Fitting an antibody to a DUF3168 domain-containing protein

How can a binder cover a surface where oily side chains lie among hydroxyls, acids and bases? Burying the oily ones is favorable, but each polar group stripped of water needs a new partner. That is the problem posed by this mostly β-stranded site on the DUF3168 domain-containing protein of Lysinibacillus halotolerans.

Target: MNDKTKAYMMKVKKELVEALEKTFPNLPIYEDEVPDDETQKYDHNPYHLLVYSMGDFTKGENTSNSLTQSITIIYYSENRDDFDETIIDILGVAVNVKSITFSDCTKARARHADTNRFVDIANIELNRVVKLEYQI

Starting antibody Fv: VH: EVQLQQFGAELVKPGASVKISCKASGYNFTSSNIDWVKQSHGKSLEWIGDIDARSGSTVYNQKFKGKATLTVDKSSSTAYMELRSLTSEDTAIYYCARGFLGLLLHWGQGTSVTVSS VL: DIVMTQSPSSLSVSAGEKVTMSCKSSQSIYSKRLPLGTFAWYQQKPGQPPKLLISGGSWLLSGVPDRFTGSGSGTDFTLTISSVQAEDLAVYYCQNYYNGRYTFGAGTKLELK

Predicted complex (target, then binder):
């Protein structure tokens, strides 16, 4: 049931992740969360990583057979002078994947009180179209 | 500078409805949810719900389902909350706040709603 | 579902003293190493809206004084003020975010003698 839709959903997701990995071969990329054992490395290394999540569905614009799905990419960067430039590169990779469009990017900065470390964080919101095999 | 502008005080009678506004500036309105929080005098904060400013999709605290209705007007960067069937228990300060990564980063100054005859 | 329990309900201290307050979650809150997690502390001064102080248990937001320290993980979190100043008179709330929903503690009121 819905095999074409499911296959396309997996293809687009795989294409996005593979494109990011190819463009940023030394940048760890995680889905949803970073495993506990992986987070320990940031005790000794500066933060530099991506976390992505496949988000909520909403009804597609002017259609009865498509959904829009949000995609969130959170980019963490510490002690780098290329934060904005890297965001631009991430966006370029992502929007080159068919059906993915840019929505917004929000930035924040956090400080760890005990270590006086600063980490820049970008929340990159994207959308993709999911074509259904039925009407809604 | 990010700003969420709320106005004034509302004095309303029991059984009536009130619609309060939250005008956003200083950021892309559609990039974040707008969350609404109730604070009764001398009491804790209660999350009412939020609205995705991009899609209009809403999530409500079950306690406030049927009481509150959240909407947005993207063209004016304004979020609204309508409270209906007001009782004295609805007397409170109502805040709007910008949600980001599970945090309420920026808060409006609040709208004081007083329900009395 | 999630209950956030703060203690004590109020504190009365002299300026310059160290203050510690606690927040317990009925459900485990994850990952203290990443910035901007699902747990937060807010400060609400009289007549003002709440202000975000700490996220992820121990990460300070820009502009928060160094005398504020957050710690803890899992279900038990603390907020410490190393040397209380007059401007720290406020109610402090903890918050959890889980499954799209925000839950607040009842608050700890800090008063100066």

All structures and binding outcomes here are computed, not measured. H: and L: mark the binder's heavy and light chains, each numbered sequentially, and unprefixed residues belong to the target. Each candidate is built on and compared with the working design, the best so far. That is initially the starting antibody, which has no reliable modelled pose.

Is L:Leu60→Thr predicted to let the binder engage the target more strongly?

Result: Yes, much more strongly. A well-defined complex appears, with L:Thr60 in CDR-L2 lying against Arg111 and hydrogen-bonding to it, backbone to backbone. Leucine has the same backbone groups, so the side chain may act indirectly, with β-branched threonine favoring an extended shape suited to pairing with a strand. This becomes the working design.

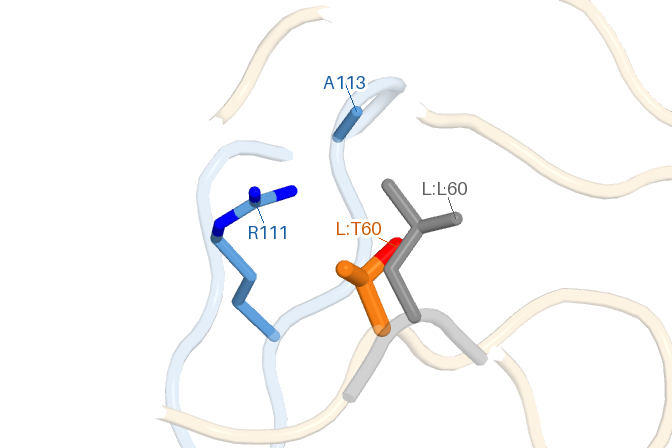
L:Leu60→Thr beside Arg111 and Ala113, with the old side chain gray, the new one orange and target residues blue. The close-ups each come from a single predicted structure, whose polar contacts are dashed; a bond that most other predictions lack is treated as absent in the text.

Can L:Gly37→Leu be regarded as beneficial for predicted engagement?

Result: No, it is highly detrimental. This CDR-L1 glycine has no consistent target contact, yet with leucine the model cannot place the binder reliably. The contacts do not explain why, and glycine stays for now.

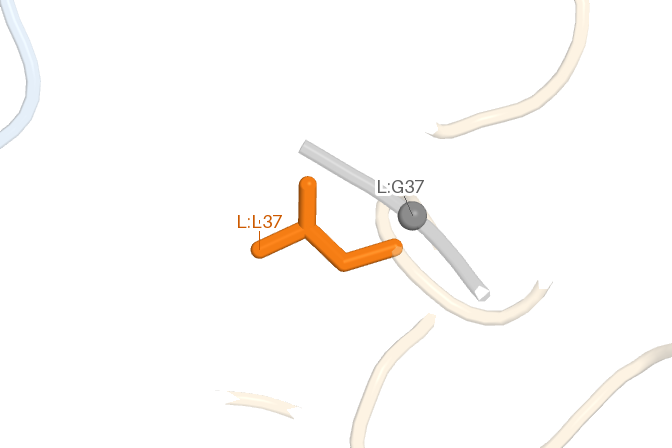
L:Gly37→Leu, with no target residue near enough to draw.

Which direction does the predicted affinity move with L:Pro35→Phe?

Result: Downward. In CDR-L1, proline rests on Tyr47, Tyr76, Val119 and Ile121. Phenylalanine trades Tyr47 for Ala110, and its neighbors shift: L:Leu34 reaches Tyr76 and L:Leu36 reaches Ile74, but L:Arg33 loses Thr39, Gln40 and a salt bridge to Asp43. Proline's rigid ring may shape the loop in a way that extra hydrophobic bulk cannot replace, and it is kept.

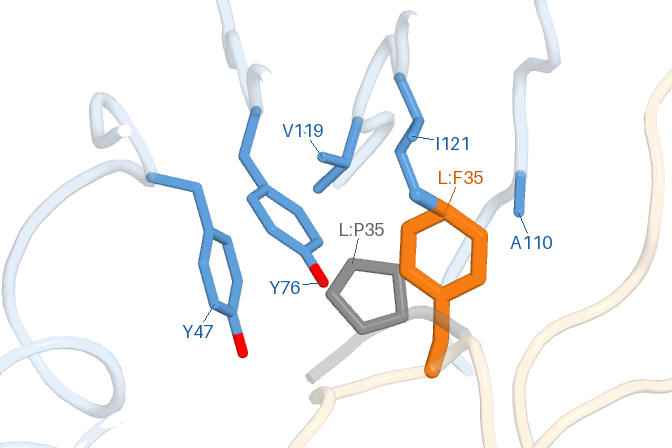
L:Pro35→Phe among Tyr47, Tyr76, Ala110, Val119 and Ile121.

Is H:Ile34→Met + L:Leu34→Asn + L:Trp59→Phe + L:Thr60→Leu a predicted upgrade?

Result: No, a large downgrade, leaving no dependable pose. H:Ile34 has no steady contact, but L:Leu34 lies on Val34, and L:Trp59 spreads across Tyr47, Ala110, Arg111, His112 and Val119. The candidate makes one hydrophobic contact polar, shrinks a broad ring and reverses the earlier threonine substitution. Any of these could hurt, and none is carried forward.

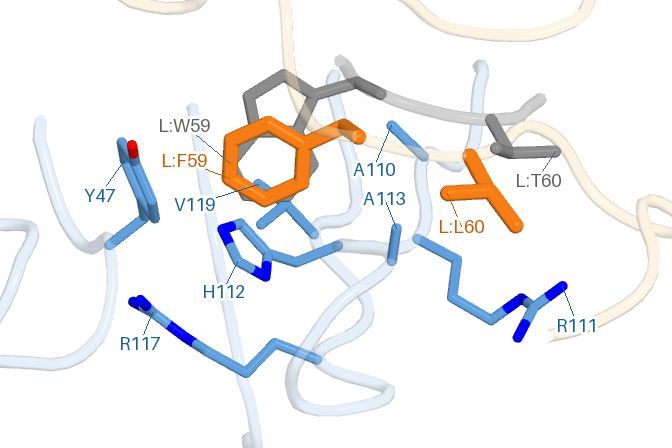
L:Trp59→Phe + L:Thr60→Leu near Tyr47, Ala110, Arg111, His112 and Val119.

Is H:Arg54→Tyr + H:Ser55→Asn expected to strengthen engagement?

Result: No, it weakens it greatly. Both CDR-H2 positions touch Thr58 before and after. Tyrosine adds contact with Thr68, and H:Ser31 gains a hydrogen bond to Asp104, but arginine's hydrogen bond to Thr58 disappears. Losing a positive charge near Asp56 may also matter, though the substitutions cannot be judged separately. Both are discarded.

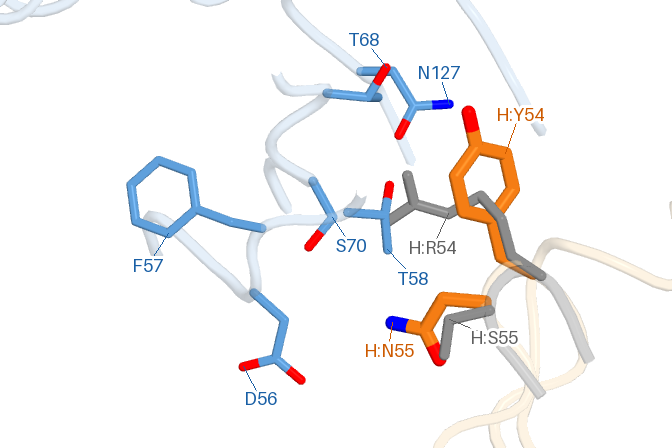
H:Arg54→Tyr + H:Ser55→Asn near Asp56, Thr58 and Thr68.

Can H:Leu101→Ser + H:Leu103→Pro be counted as beneficial in the model?

Result: Yes, it is beneficial. In CDR-H3, H:Ser101 keeps leucine's contact with Ile74 and adds a hydrogen bond to Asn123, whose amide suits a hydroxyl partner. H:Phe100 also gains Lys107 and Ile121, and H:Arg54 reaches Thr68. Neither residue at H:103 steadily touches the target, but proline might stiffen the loop. The pair shares the credit and joins the working design.

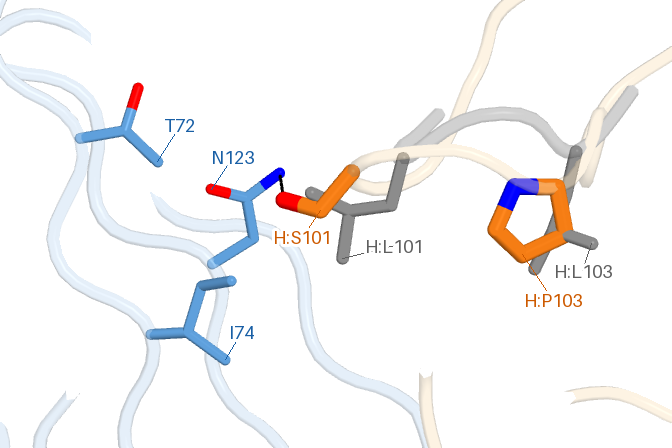
H:Leu101→Ser + H:Leu103→Pro with Thr72, Ile74 and Asn123.

Which way does the computed affinity move with H:Tyr27→Trp + L:Ile29→Val + L:Leu34→Tyr + L:Gly37→Leu?

Result: Upward. L:Tyr34 leaves leucine's partners, Val34 and Tyr47, to lie on Val51 and Ile74 and hydrogen-bond to Ser53. A ring tipped with a hydroxyl suits such a mixed patch. L:Arg33 also bonds to Ser53, giving up Thr39 and Asp43, while L:Pro35 gains Val34 and a backbone hydrogen bond to Tyr76. H:Ser101 loses Ile74.

H:27 only grazes Asp104 with either ring, and L:29 stays clear of the target. L:Leu37, harmful alone, now brushes Ile74, Tyr76 and Ile121, so its effect appears to depend on its surroundings. No substitution is isolated here, and all four enter the working design.

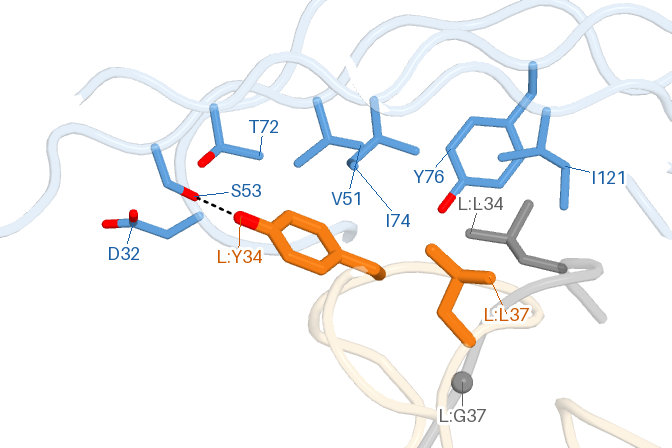
L:Leu34→Tyr + L:Gly37→Leu near Val51, Ser53, Ile74, Tyr76 and Ile121, with the old binder laid onto the new pose.

Is H:Phe100→His + L:Leu37→Pro + L:Ser58→Met + L:Leu61→Tyr an upgrade in predicted binding?

Result: No, a steep downgrade, with no credible pose. H:Phe100 covers Thr106, Lys107, Ala108, Ile121 and Asn123, which a smaller, more polar histidine may do poorly. L:Leu37 and L:Ser58 make only glancing contacts, while L:Leu61 bonds to Arg111 through its backbone. Proline or added bulk could distort these loops, but the cause is unresolved and the set is dropped.

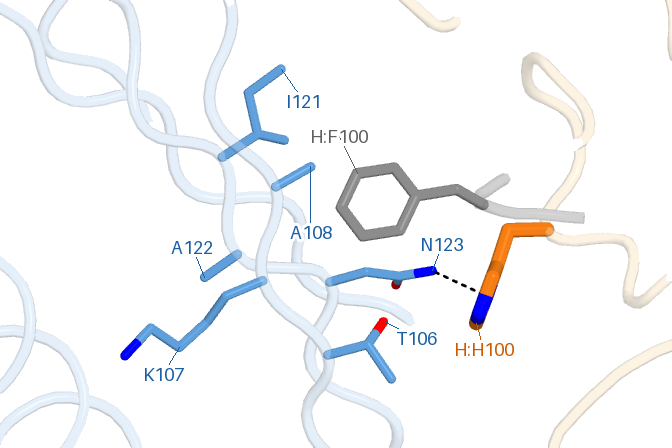
H:Phe100→His against Thr106, Lys107, Ala108, Ile121 and Asn123.

Will H:Arg98→Asn let the modelled binder engage more strongly?

Result: No, far less strongly. At the base of CDR-H3, arginine forms a salt bridge with Asp104 and a hydrogen bond to Thr106. Short, neutral asparagine makes no lasting contact, and H:Asn28 loses its backbone bond to Asp104 too. A new contact between L:Thr69 and Ala113 does not compensate. The position seems to need reach and positive charge, so arginine stays.

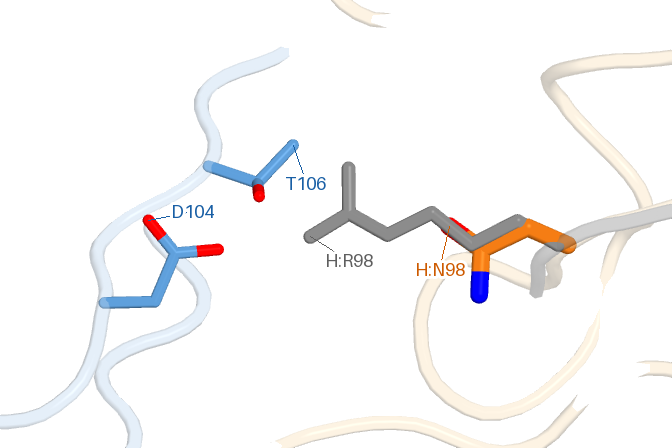
H:Arg98→Asn beside Asp104 and Thr106.

Can H:Ser55→Leu + H:Ser101→Gly + L:Tyr34→Ile + L:Thr60→Ser be regarded as beneficial for computed binding?

Result: No, it is severely detrimental, and the pose becomes uncertain. Glycine and isoleucine lack the hydroxyls that bond to Asn123 and Ser53. Leucine adds bulk beside Thr58, and L:Ser60 lacks threonine's branching beside Arg111. With several contacts altered at once, none can be singled out, and the working design stands.

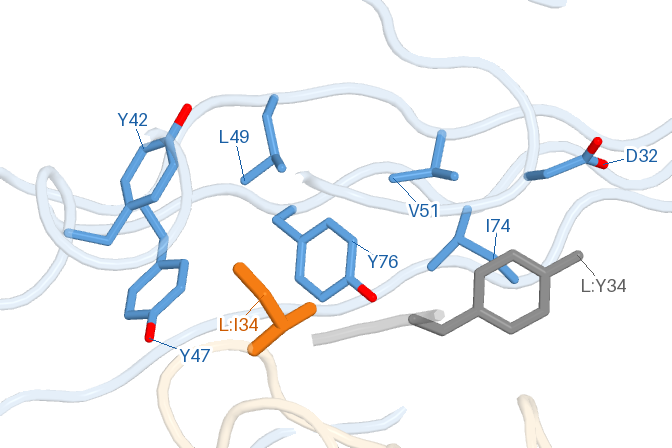
L:Tyr34→Ile near Val51, Ile74 and Tyr76, with the candidate laid onto the earlier design's pose.

Where does the predicted affinity go with H:Arg98→Tyr + L:Tyr30→Trp?

Result: Sharply downward. H:Tyr98 merely skims Thr106, and the salt bridge to Asp104 is gone. L:Trp30 grazes Thr39, where tyrosine had no steady contact. L:Lys32 gains a salt bridge to Asp36, while H:Ser55 leaves Thr58. Given the asparagine result, losing arginine is the likely cause, and size apparently cannot replace charge. Neither substitution is kept.

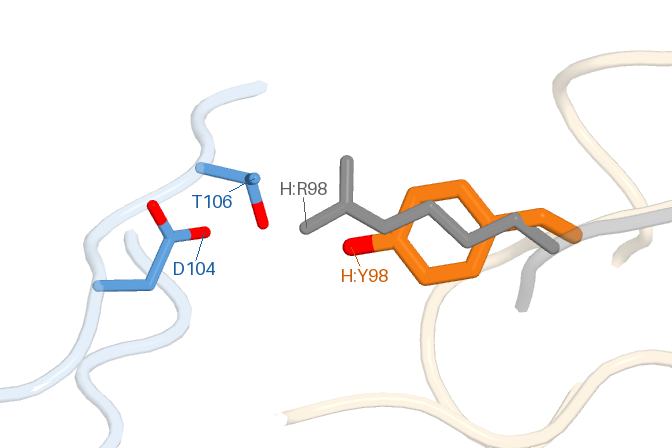
H:Arg98→Tyr beside Asp104 and Thr106.

Is H:Asn28→Ser + H:Asp52→Leu + H:Arg54→Glu + L:Leu37→Phe expected to be an upgrade?

Result: No, a major downgrade, without a trustworthy pose. In CDR-H1, H:Asn28 hydrogen-bonds to Ser103 and Asp104, a network that shorter serine may not sustain. Removing H:Asp52 should ease repulsion from Asp56, but glutamate replaces the arginine on Thr58 and brings negative charge back nearby. Phenylalanine may also crowd L:37. These effects cannot be separated, and all four substitutions are set aside.

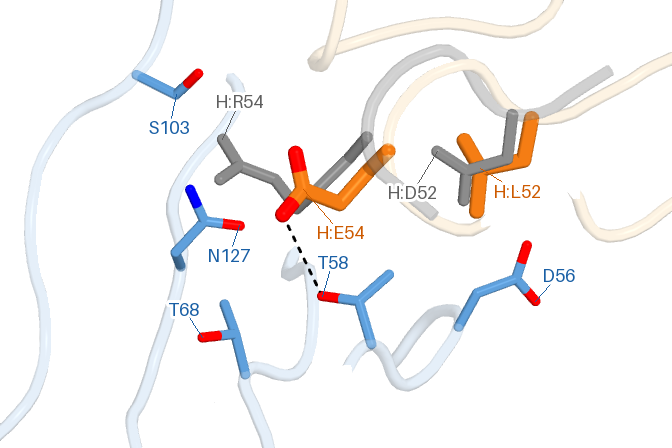
H:Arg54→Glu + H:Asp52→Leu near Asp56, Thr58 and Thr68.

Is L:Tyr34→Leu + L:Trp59→Asn predicted to make engagement stronger?

Result: No, much weaker, and the binder has no settled placement. Leucine cannot hydrogen-bond to Ser53, although earlier working designs hold a pose with it. That casts suspicion on L:Asn59, which is too small and polar to replace tryptophan across Tyr47, Ala110, Arg111, His112, Arg117 and Val119. Both aromatic residues are retained.

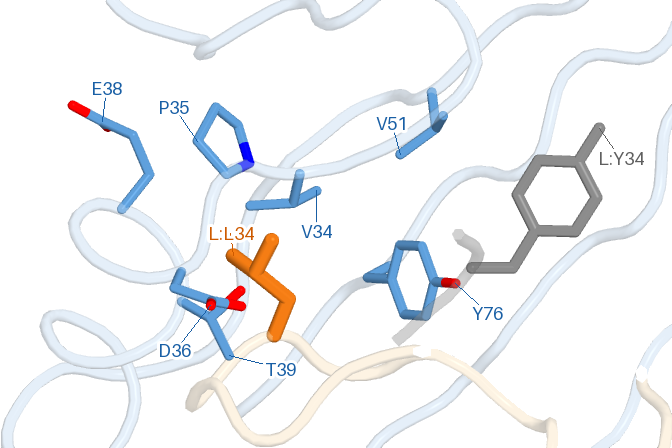
L:Tyr34→Leu near Val34, Val51 and Tyr76, with the candidate laid onto the earlier design's pose.

Can L:Tyr34→Ile + L:Ser58→Ala be considered beneficial for modelled engagement?

Result: No, it is strongly detrimental. L:Ala58 turns a glancing contact into packing against His112 and a backbone hydrogen bond with Ala113. However, L:Ile34 abandons Val51, Ile74 and Ser53 for Val34, Thr39 and Tyr76. L:Arg33 likewise leaves Ser53 for Thr39, Gln40 and Asp43, while L:Pro35 loses Val34 and L:Leu36 loses Tyr47. This rearrangement of CDR-L1 probably outweighs any gain from alanine, and neither substitution is adopted.

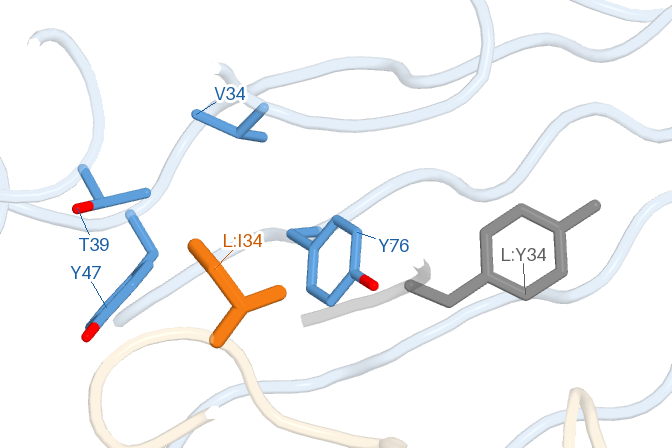
L:Tyr34→Ile near Val34, Thr39, Tyr47 and Tyr76, with the old binder laid onto the new pose.

The best design overall carries H:Tyr27→Trp + H:Leu101→Ser + H:Leu103→Pro + L:Ile29→Val + L:Leu34→Tyr + L:Gly37→Leu + L:Leu60→Thr. It is predicted to bind far better than the start, with a confidently modelled interface.

Final design: VH: EVQLQQFGAELVKPGASVKISCKASGWNFTSSNIDWVKQSHGKSLEWIGDIDARSGSTVYNQKFKGKATLTVDKSSSTAYMELRSLTSEDTAIYYCARGFSGPLLHWGQGTSVTVSS VL: DIVMTQSPSSLSVSAGEKVTMSCKSSQSVYSKRYPLLTFAWYQQKPGQPPKLLISGGSWTLSGVPDRFTGSGSGTDFTLTISSVQAEDLAVYYCQNYYNGRYTFGAGTKLELK

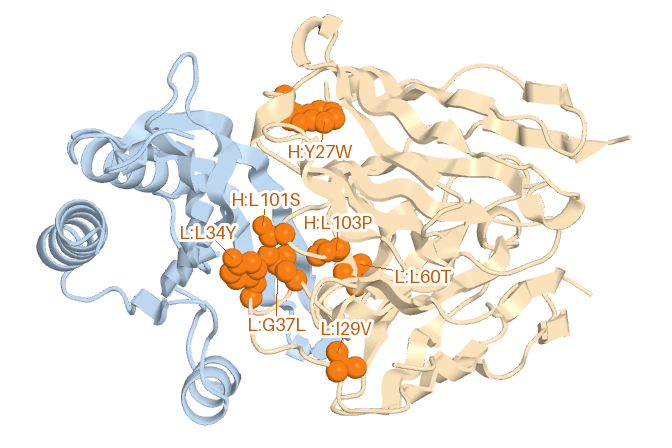
The final complex, with the target pale blue, the binder pale orange and side chains that differ from the start as orange spheres.

What does this target want? Substitutions tested alone show that the predictions favor arginine at H:98 facing Asp104, proline at L:35 against Tyr76, and threonine at L:60. That threonine lies in a stretch whose backbone bonds to Arg109 and Arg111, with framework L:Asp66 adding a salt bridge to Arg111.

On less direct evidence, the predictions favor broad aromatic rings at L:59 and H:100, with L:Leu36 covering the hydrophobic patch around Tyr76, Val119 and Ile121. They also favor hydrogen-bonding side chains that meet polar partners: L:Tyr34 with Ser53, H:Ser101 with Asn123, and H:Asn28 with Ser103. They argue against neutralizing H:98, shrinking the aromatic contacts, removing those hydroxyls, or replacing H:Arg54 and H:Ser55 together. Added bulk in CDR-L1 calls for care, since its predicted effect depends on the rest of the design.